# Shaping a minibinder for shikimate kinase

A lone tryptophan, the only one in its chain, marks a patch on the shikimate kinase from Eubacteriales. The same surface offers an exposed phenylalanine, several basic side chains and a scattering of polar groups. A 71-residue minibinder was modelled against it.

Target sequence: MSNGIVVFGLNGSGKSTLGRAVANALEYKFMDIEDYVFLESEIPYTKQRSREEYLRLMQNDIREHDKFVLSAVKGDFGDEISSAYRLGVFIDVPYDIRIERVEQRMISKFGDRVKFGGDMYESEVQFLDFVKTRNVLSVEMWSETLECPIIRVDGTKEILDNVKLIEKSYLDMLACKNRVEK

Starting binder: MEDIRRVMQELQSKYLFNDEQEYVLFSFIRKIANGEDLEDLFEENPDVFDALYDRFEDVMDVEKIEELLKQ

Predicted complex (target, then binder):
């Protein structure tokens, strides 16, 4: 039986950074959804695997590694993958901070390509507009389908503090059998 | 843009979309709002578009989206 942590939240929440740090702390396989979805391309993020294909790759990695941390906006990748989630980590970040982080990350990754006159400029404008329209309620609605416990973390706090919180919560949960309440 | 945001958020509060569906739906609404052709969107995202159409046919209707944008 596989043991997974799904670290999730809207774009700019820091889910990949936190998820990788948690995976390193637990010595778990880190799985970033973007590595499964996107193929290598001259203009990044323009070629994608089909959903059927990337789900198959994810399922294969879960079967091979057994213990994982998945980072995604939402973890709705079918029943086989969802049944492996033992803990959900919902990262909260205020809207303005989240948008600023998305903008700064794109500039950091792609530089002049995403600025006016660059070959990724129009794609960047459309992506930012998309991110600004995304509703946290859709993430919350998806998370309500989870049968595992969910903890919420403040994505504006230091990574190490959030890693400690997540690690403690996860290990306590694994050690805990249902206690009989009298 | 405010109209596009409002319509997207309304639909997202009613229906559970996956991430690819959310992006294609956003692009669909934006193109309708701006009077752009939809053909490239369909050609670039055929499987996602089919899935949206199959489950959310009333939403993937140009006239319905135009009506929502004008509210």
């Amino acid at each position: 039986m596989s043991n997974g942590i799904v670290v999730f939240g809207l774009n700019g929440s820091g889910k990949s950074t936190l998820g990788r740090a948690v995976a390193n702390a637990l010595e778990y396989k880190f799985m970033d959804i973007e590595d499964y979805v996107f193929l290598e391309s001259e203009i990044p993020y323009t070629k994608q695997r089909s959903r059927e294909e990337y789900l198959r790759l994810m399922q294969n990695d879960i079967r091979e590694h057994d213990k994982f941390v998945l980072s995604a906006v939402k973890g709705d990748f079918g029943d086989e993958i969802s049944s492996a989630y033992r803990l959900g980590v919902f990262i909260d970040v205020p809207y303005d901070i989240r948008i600023e982080r998305v903008e700064q990350r794109m500039i950091s990754k792609f530089g002049d390509r995403v600025k006016f006159g660059g070959d990724m400029y129009e794609s960047e404008v459309q992506f930012l507009d998309f991110v600004k329209t995304r509703n946290v309620l859709s993430v919350e609605m998806w998370s309500e389908t989870l049968e595992c416990p969910i903890i919420r973390v403040d994505g504006t706090k230091e990574i190490l503090d959030n890693v400690k919180l997540i690690e403690k919560s996860y290990l306590d949960m694994l050690a805990c059998k249902n206690r009989v309440e009298k | 843009m405010e109209d596009i945001r409002r319509v997207m958020q309304e639909l997202q509060s009613k229906y559970l979309f996956n991430d690819e569906q959310e992006y294609v739906l956003f692009s669909f609404i934006r193109k309708i709002a701006n009077g752009e052709d939809l053909e490239d969107l369909f050609e670039e995202n055929p499987d996602v578009f089919d899935a949206l159409y199959d489950r959310f046919e009333d939403v993937m209707d140009v006239e319905k989206i135009e009506e929502l944008l004008k509210q």

Every structure and binding effect described here was computed, and none was measured.

The binder's first two helices and the loop between them faced the site, which included the target's tryptophan W142, its F130, and the basic R51, K74 and R134. Each variant was built on the baseline, the best design up to that point, and compared with it. Changes were always in the binder, and the contact partners named below belong to the target.

## 1. L16I + D19G + R30E

The binder's L16 rested on the target's W142, D19 formed salt bridges with K74 and R134, and R30 grazed Q126. With all three replaced, predicted binding was much weaker, and no reliable pose emerged. Glycine removes the charge at position 19 and tends to loosen a helix, which may have mattered, though the other changes could share the blame.

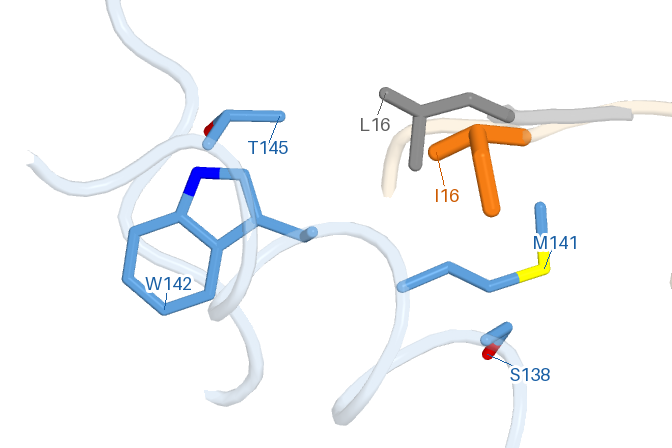
L16I (old side chain gray, new orange) is overlaid on the baseline pose near the target's S138, M141, W142 and T145 (blue). The close-ups each come from a single predicted structure, whose polar contacts are dashed; the text follows the consensus of the predictions, so the two can differ.

## 2. R5I + D19N

R5, in the first helix, lay against the target's T133, while D19 paired with K74 and R134. This combination was expected to reduce affinity sharply, and its placement was uncertain. Asparagine keeps aspartate's shape without its charge, but there were no dependable contacts to show whether that was the problem.

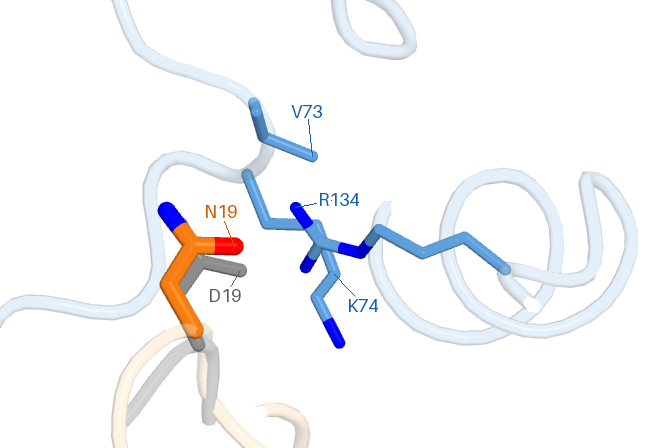
D19N is overlaid on the baseline pose beside the target's V73, K74 and R134.

## 3. R5I + Y23F

Here the change at R5, next to T133, was paired with one at Y23, which sat on the target's F130 from the second helix. Predicted binding was stronger, and this variant became the baseline.

I5 reached K132 as well as T133, and F23 stayed on F130. Isoleucine plausibly suits the threonine's methyl group and the lysine's carbon chain, while phenylalanine keeps an aromatic contact without a hydroxyl to accommodate. Either change could have supplied the gain.

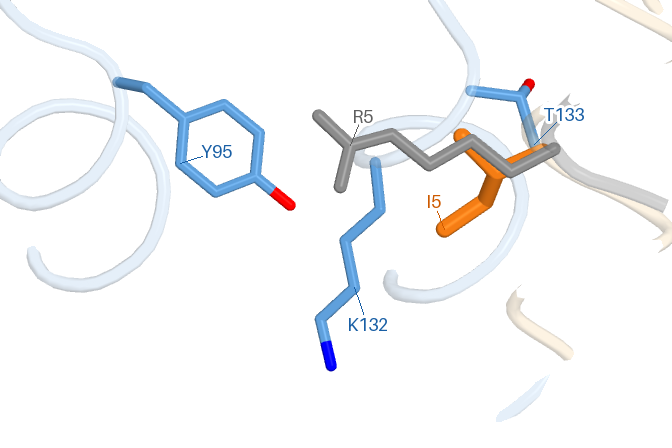
R5I is shown with the target's Y95, K132 and T133.

## 4. I5V + E22A

I5 leaned on K132 and T133. The binder's E22 formed salt bridges with the target's K74 and R134, lay against F130 and hydrogen-bonded to S138. Shortening both side chains made predicted binding far weaker, with no trustworthy pose. Alanine cannot supply any of glutamate's polar bonds, making it the likelier culprit.

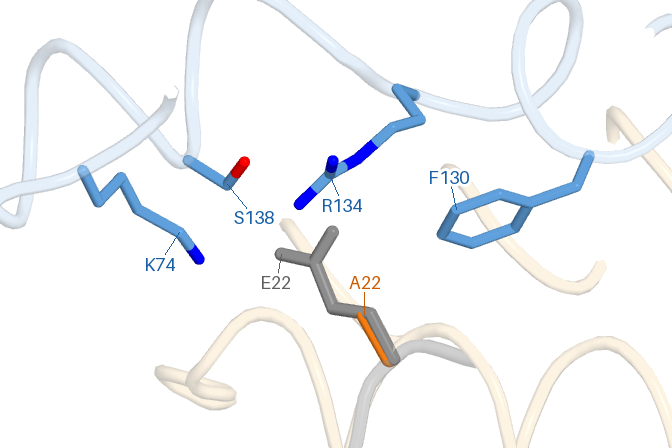
E22A is overlaid on the baseline pose among the target's K74, F130, R134 and S138.

## 5. L16Q + E22Q

In the baseline, L16 touched both M141 and W142, and E22 bridged K74 and R134. Putting glutamine at both positions was expected to reduce affinity greatly. The binder could not be placed with confidence. A polar amide is probably a poor partner for methionine and tryptophan, and a neutral one cannot form salt bridges.

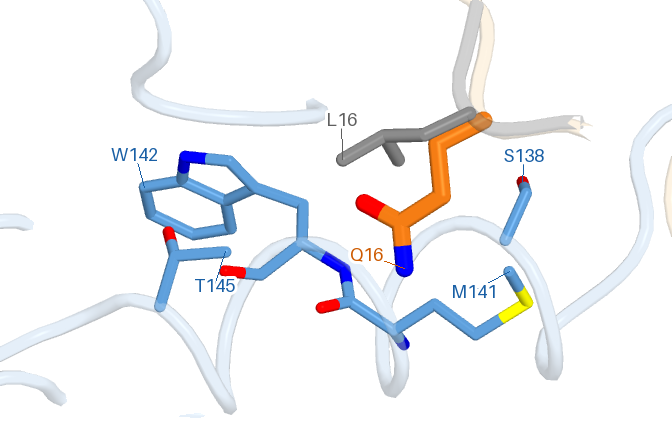
L16Q is overlaid on the baseline pose near the target's S138, M141, W142 and T145.

## 6. F17L + N18T + D19N

These changes ran from the loop into the second helix. F17 hydrogen-bonded to the target's K74 through its own backbone, N18 brushed R51, K74 and D76, and D19 held its salt bridges to K74 and R134. The trio was expected to enhance affinity and was carried forward.

L17 kept the backbone bond, and T18 made only glancing contact. N19 lay against K74 and hydrogen-bonded to its backbone, as well as to D76 and R134. The binder's Q12 also gained a bond to the backbone of T133 and contact with R134.

An amide both donates and accepts hydrogen bonds, which may suit a spot with acidic and basic neighbors. Yet D19N was also in variant 2, so its value apparently depended on the accompanying changes.

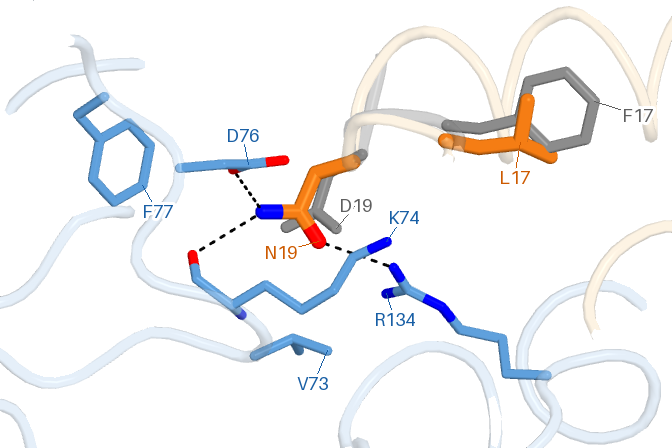
D19N and F17L are shown with the target's V73, K74, D76, F77 and R134.

## 7. N19Y + E20F

N19 was bonded to K74, D76 and R134, while the binder's E20 touched the target's R51 and hydrogen-bonded to Y54. With aromatic rings at both positions, predicted binding was much weaker and the pose unresolved. The rings may have been too bulky here, and phenylalanine could not replace the bond to Y54.

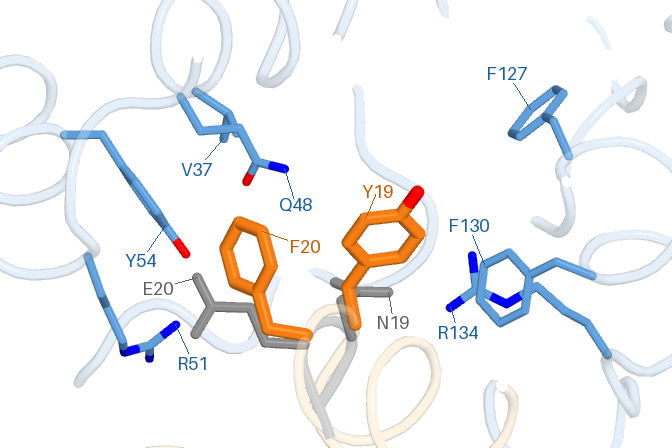
N19Y and E20F are overlaid on the baseline pose near the target's R51, Y54, F130 and R134.

## 8. L16F + E22G + F26M

L16 sat on M141 and W142, E22 paired with K74 and R134, and F26 spanned the target's D129, F130 and T133. A large reduction in affinity was expected for this variant, which had no convincing pose. Glycine removed the acid and may have destabilized the second helix, leaving the merits of F16 and M26 unclear.

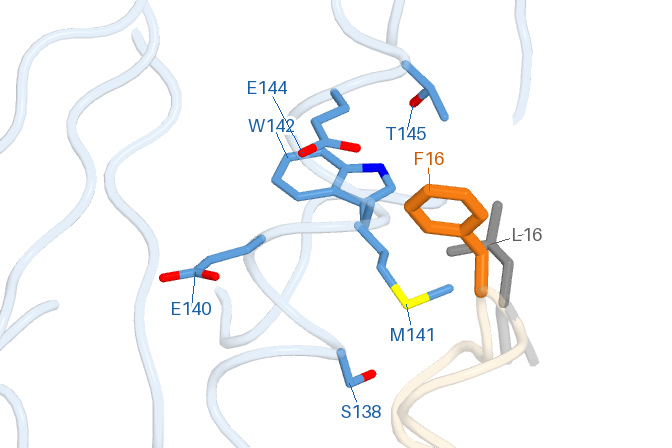
L16F is overlaid on the baseline pose near the target's M141, W142 and T145.

## 9. I5M + L17E + F23Y

I5 contacted K132 and T133, L17's backbone bonded to K74, and F23 met F130. Predicted binding came out far weaker, without a dependable placement. The new glutamate might have been repelled by the target's nearby D76, but the baseline contacts alone did not explain the loss.

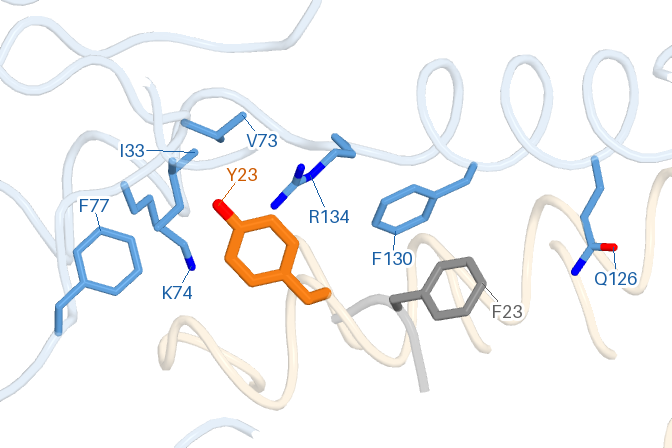
F23Y is overlaid on the baseline pose near the target's V73, K74, F130 and R134.

## 10. M1Y + F23Y

M1, at the binder's tip, touched the target's D129, and F23 lay on F130. Two tyrosines in their place gave weaker predicted binding.

Y1 kept the contact with D129 and added a hydrogen bond, and Y23 remained on F130. However, the binder's I5 lost touch with K132 and T133. The new bond may have come at the cost of that packing, or the hydroxyl at position 23 may have been unfavorable.

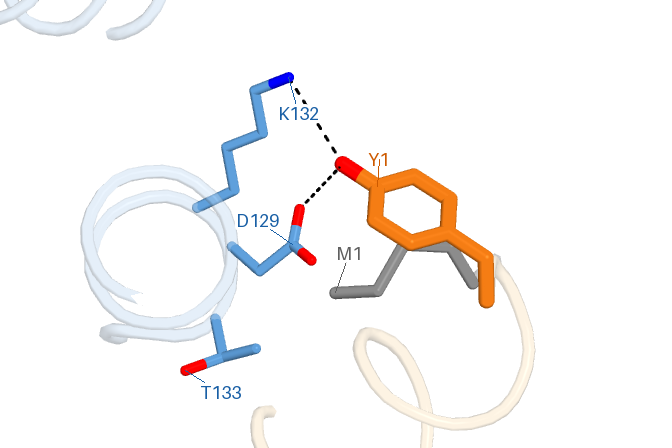
M1Y is shown with the target's D129, K132 and T133.

## 11. M1I + L17P + E20M

M1 rested against D129, L17 used its backbone to bond to K74, and E20 met R51 and Y54. These changes were expected to reduce affinity substantially, and the pose was left in doubt. Proline restricts the backbone and lacks an amide hydrogen, so it may have disturbed the loop. Methionine also removed the acid facing R51.

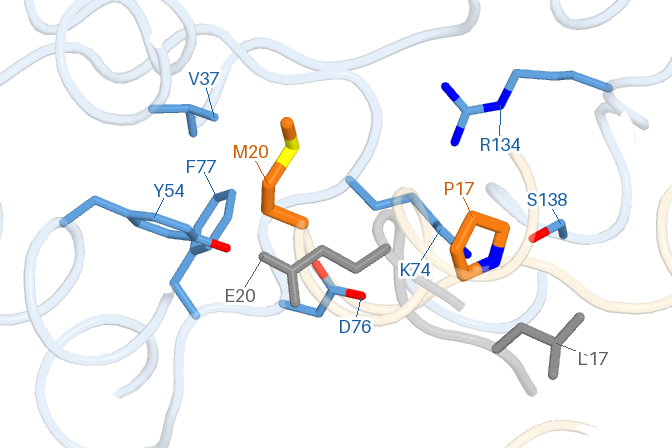
E20M and L17P are overlaid on the baseline pose near the target's Y54, K74, D76 and R134.

## 12. S27L + F49I + R55K

The binder's S27, in the second helix, had no consistent contact with the target, and neither did its F49 and R55 in the fourth. Stronger binding was predicted, making this the new baseline.

L27 reached the target's Q126, while I49 and K55 still made no lasting contact. The binder's R30 gained a hydrogen bond to Q126, and E20 formed a salt bridge with R51. Leucine plausibly extended the interface where serine was too short, although the other two changes could have helped through the binder's fold.

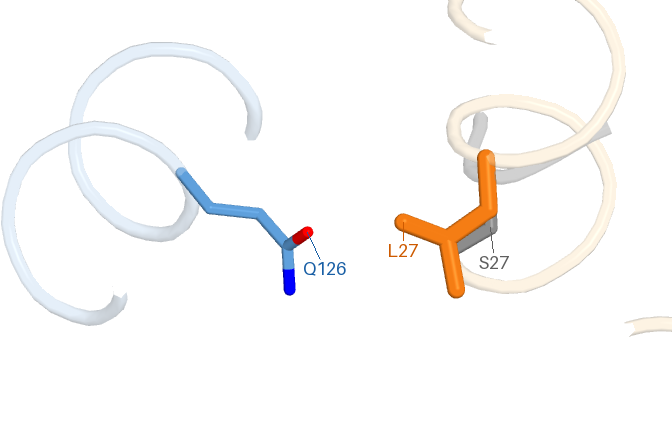
S27L is shown beside the target's Q126.

## 13. Y15F + E22R + F26D

Y15 skimmed the target's M141, E22 paired with K74 and R134, and F26 covered D129, F130 and T133. Predicted binding was drastically weaker, and no credible pose was found. Repulsion was a likely reason, since the variant put a positive charge by K74 and R134 and a negative one by D129.

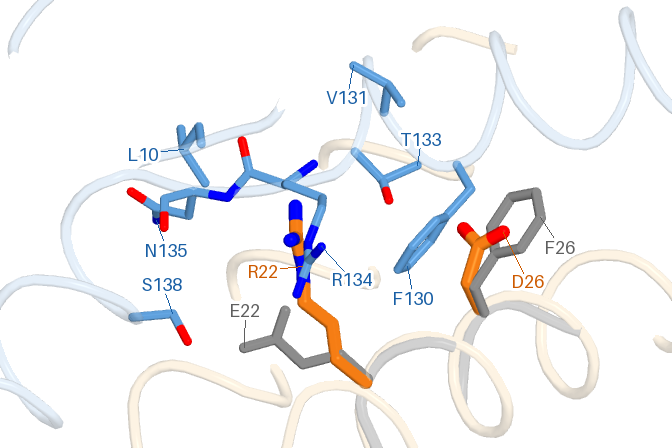
E22R and F26D are overlaid on the baseline pose near the target's F130, T133, R134 and S138.

## 14. I5V + L16M + E22M

I5 lay on K132 and T133, L16 on M141 and W142, and E22 linked K74, R134 and S138. The expected effect was a steep reduction in affinity, with the binder's position uncertain. The first two changes were chemically mild. Methionine at position 22 offered length but no charge, which probably mattered more.

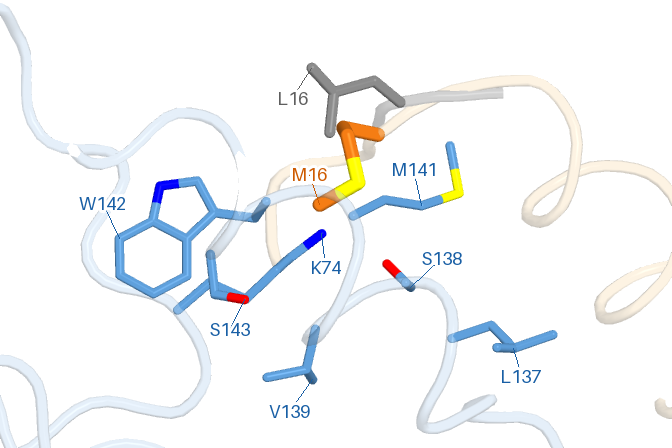
L16M is overlaid on the baseline pose near the target's S138, M141 and W142.

## 15. I5F + F23Y + F26L

All three positions faced one target helix: I5 at K132 and T133, F23 at F130, and F26 across D129, F130 and T133. The variant's predicted binding was much weaker.

F5 and Y23 kept the same partners, but L26 touched only F130. The binder's L27 and R30 both lost Q126, though its Q9 gained a bond to the backbone of T133. Leucine seemed too small to cover the surface that phenylalanine had, and the larger side chains at 5 and 23 may also have shifted the fit.

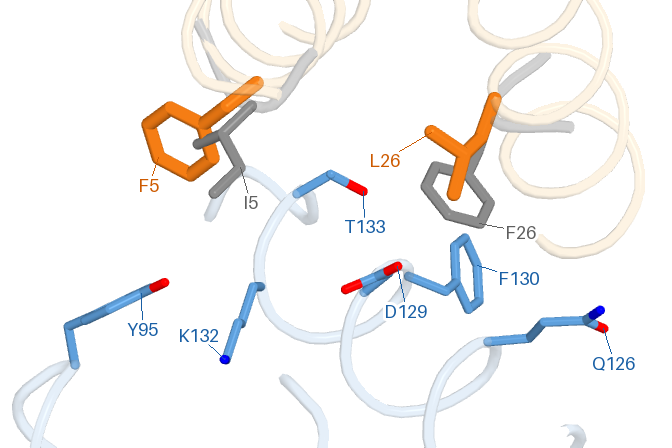
F26L and I5F are shown with the target's Q126, D129, F130, K132 and T133.

## 16. Q12E + F23H + F26L

Q12 hydrogen-bonded to the backbone of the target's T133 and N135 and lay against R134, N135 and S138. F23 and F26 shared F130. Replacing them was expected to reduce affinity markedly, and no firm pose resulted. Glutamate cannot donate a hydrogen bond to a backbone carbonyl as glutamine can, and the other changes probably thinned the nonpolar cover over F130.

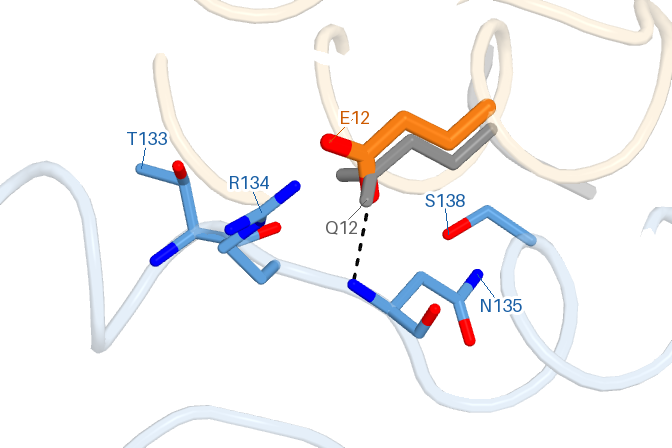
Q12E is shown with the target's T133, R134, N135 and S138.

## 17. Q9T + E22Q

Q9 touched the target's N135 and bonded to it through its own backbone, while E22 held K74, R134 and S138. Far weaker binding was predicted, with no reliable placement. Glutamine nearly matches glutamate in shape, so the loss pointed toward the missing charge, although threonine could also have strained the first helix.

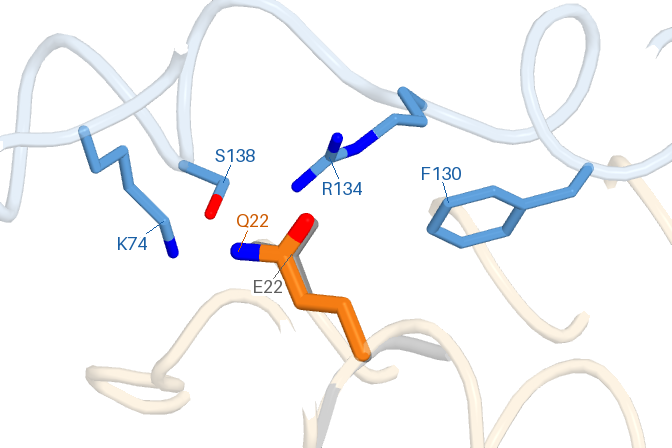
E22Q is overlaid on the baseline pose among the target's K74, F130, R134 and S138.

## 18. L16I + E22M

L16 met M141 and W142, and E22 formed its salt bridges with K74 and R134. This pair was expected to reduce affinity severely, and the pose was unsettled. Lost charge pairing was again the simplest explanation. Isoleucine's branching may also have fitted poorly, but L16 was never changed without also removing an acid at 19 or 22.

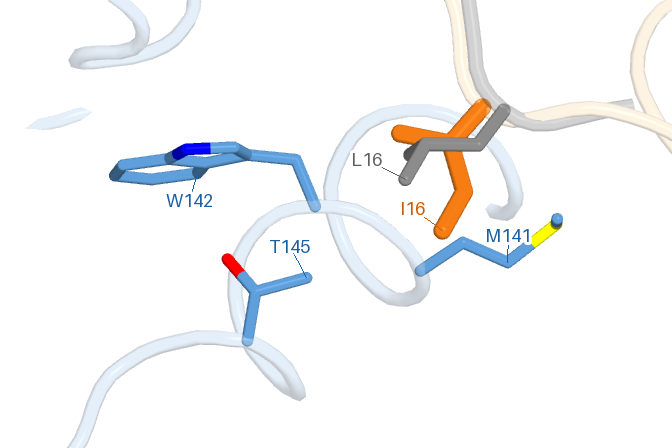
L16I is overlaid on the baseline pose near the target's M141, W142 and T145.

## The best design

Variant 12 was the best overall, carrying R5I + F17L + N18T + D19N + Y23F + S27L + F49I + R55K. Its predicted binding was much stronger than the starting binder's, and its interface was modelled with confidence.

Final binder: MEDIIRVMQELQSKYLLTNEQEFVLFLFIRKIANGEDLEDLFEENPDVIDALYDKFEDVMDVEKIEELLKQ

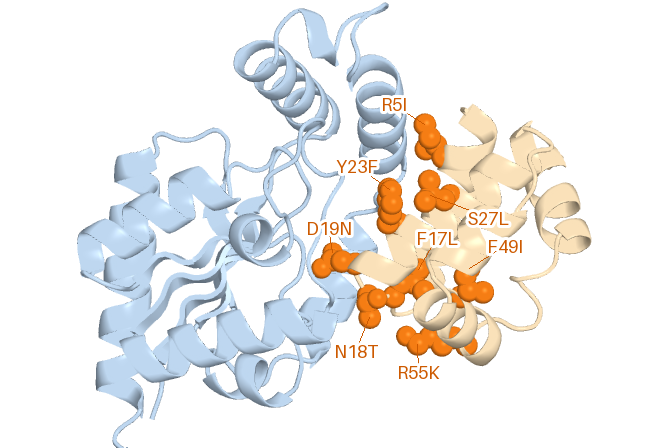
The final complex is shown with the target pale blue, the binder pale orange and the side chains that differ from the start as orange spheres.

## What this target wants

The predictions favored glutamate at binder position 22, facing the target's K74, R134 and S138. Every variant that replaced it had much weaker predicted binding, though each carried other changes too. Around it, the favored polar residues were asparagine at 19 for K74, D76 and R134, glutamate at 20 for R51 and Y54, and glutamine at 9 and 12 for the stretch around N135.

For packing, the predictions favored phenylalanine at 23 and 26 over the target's F130, isoleucine at 5 against K132 and T133, and leucine at 16 on M141 and W142. Leucine at 27 and arginine at 30 extended the interface to Q126.

The changes to avoid, judging from the combinations tried, were neutralizing or reversing the charge at 22, shrinking F26, putting tyrosine or histidine at 23, placing bulky rings at 19 and 20, and introducing proline or glutamate at 17.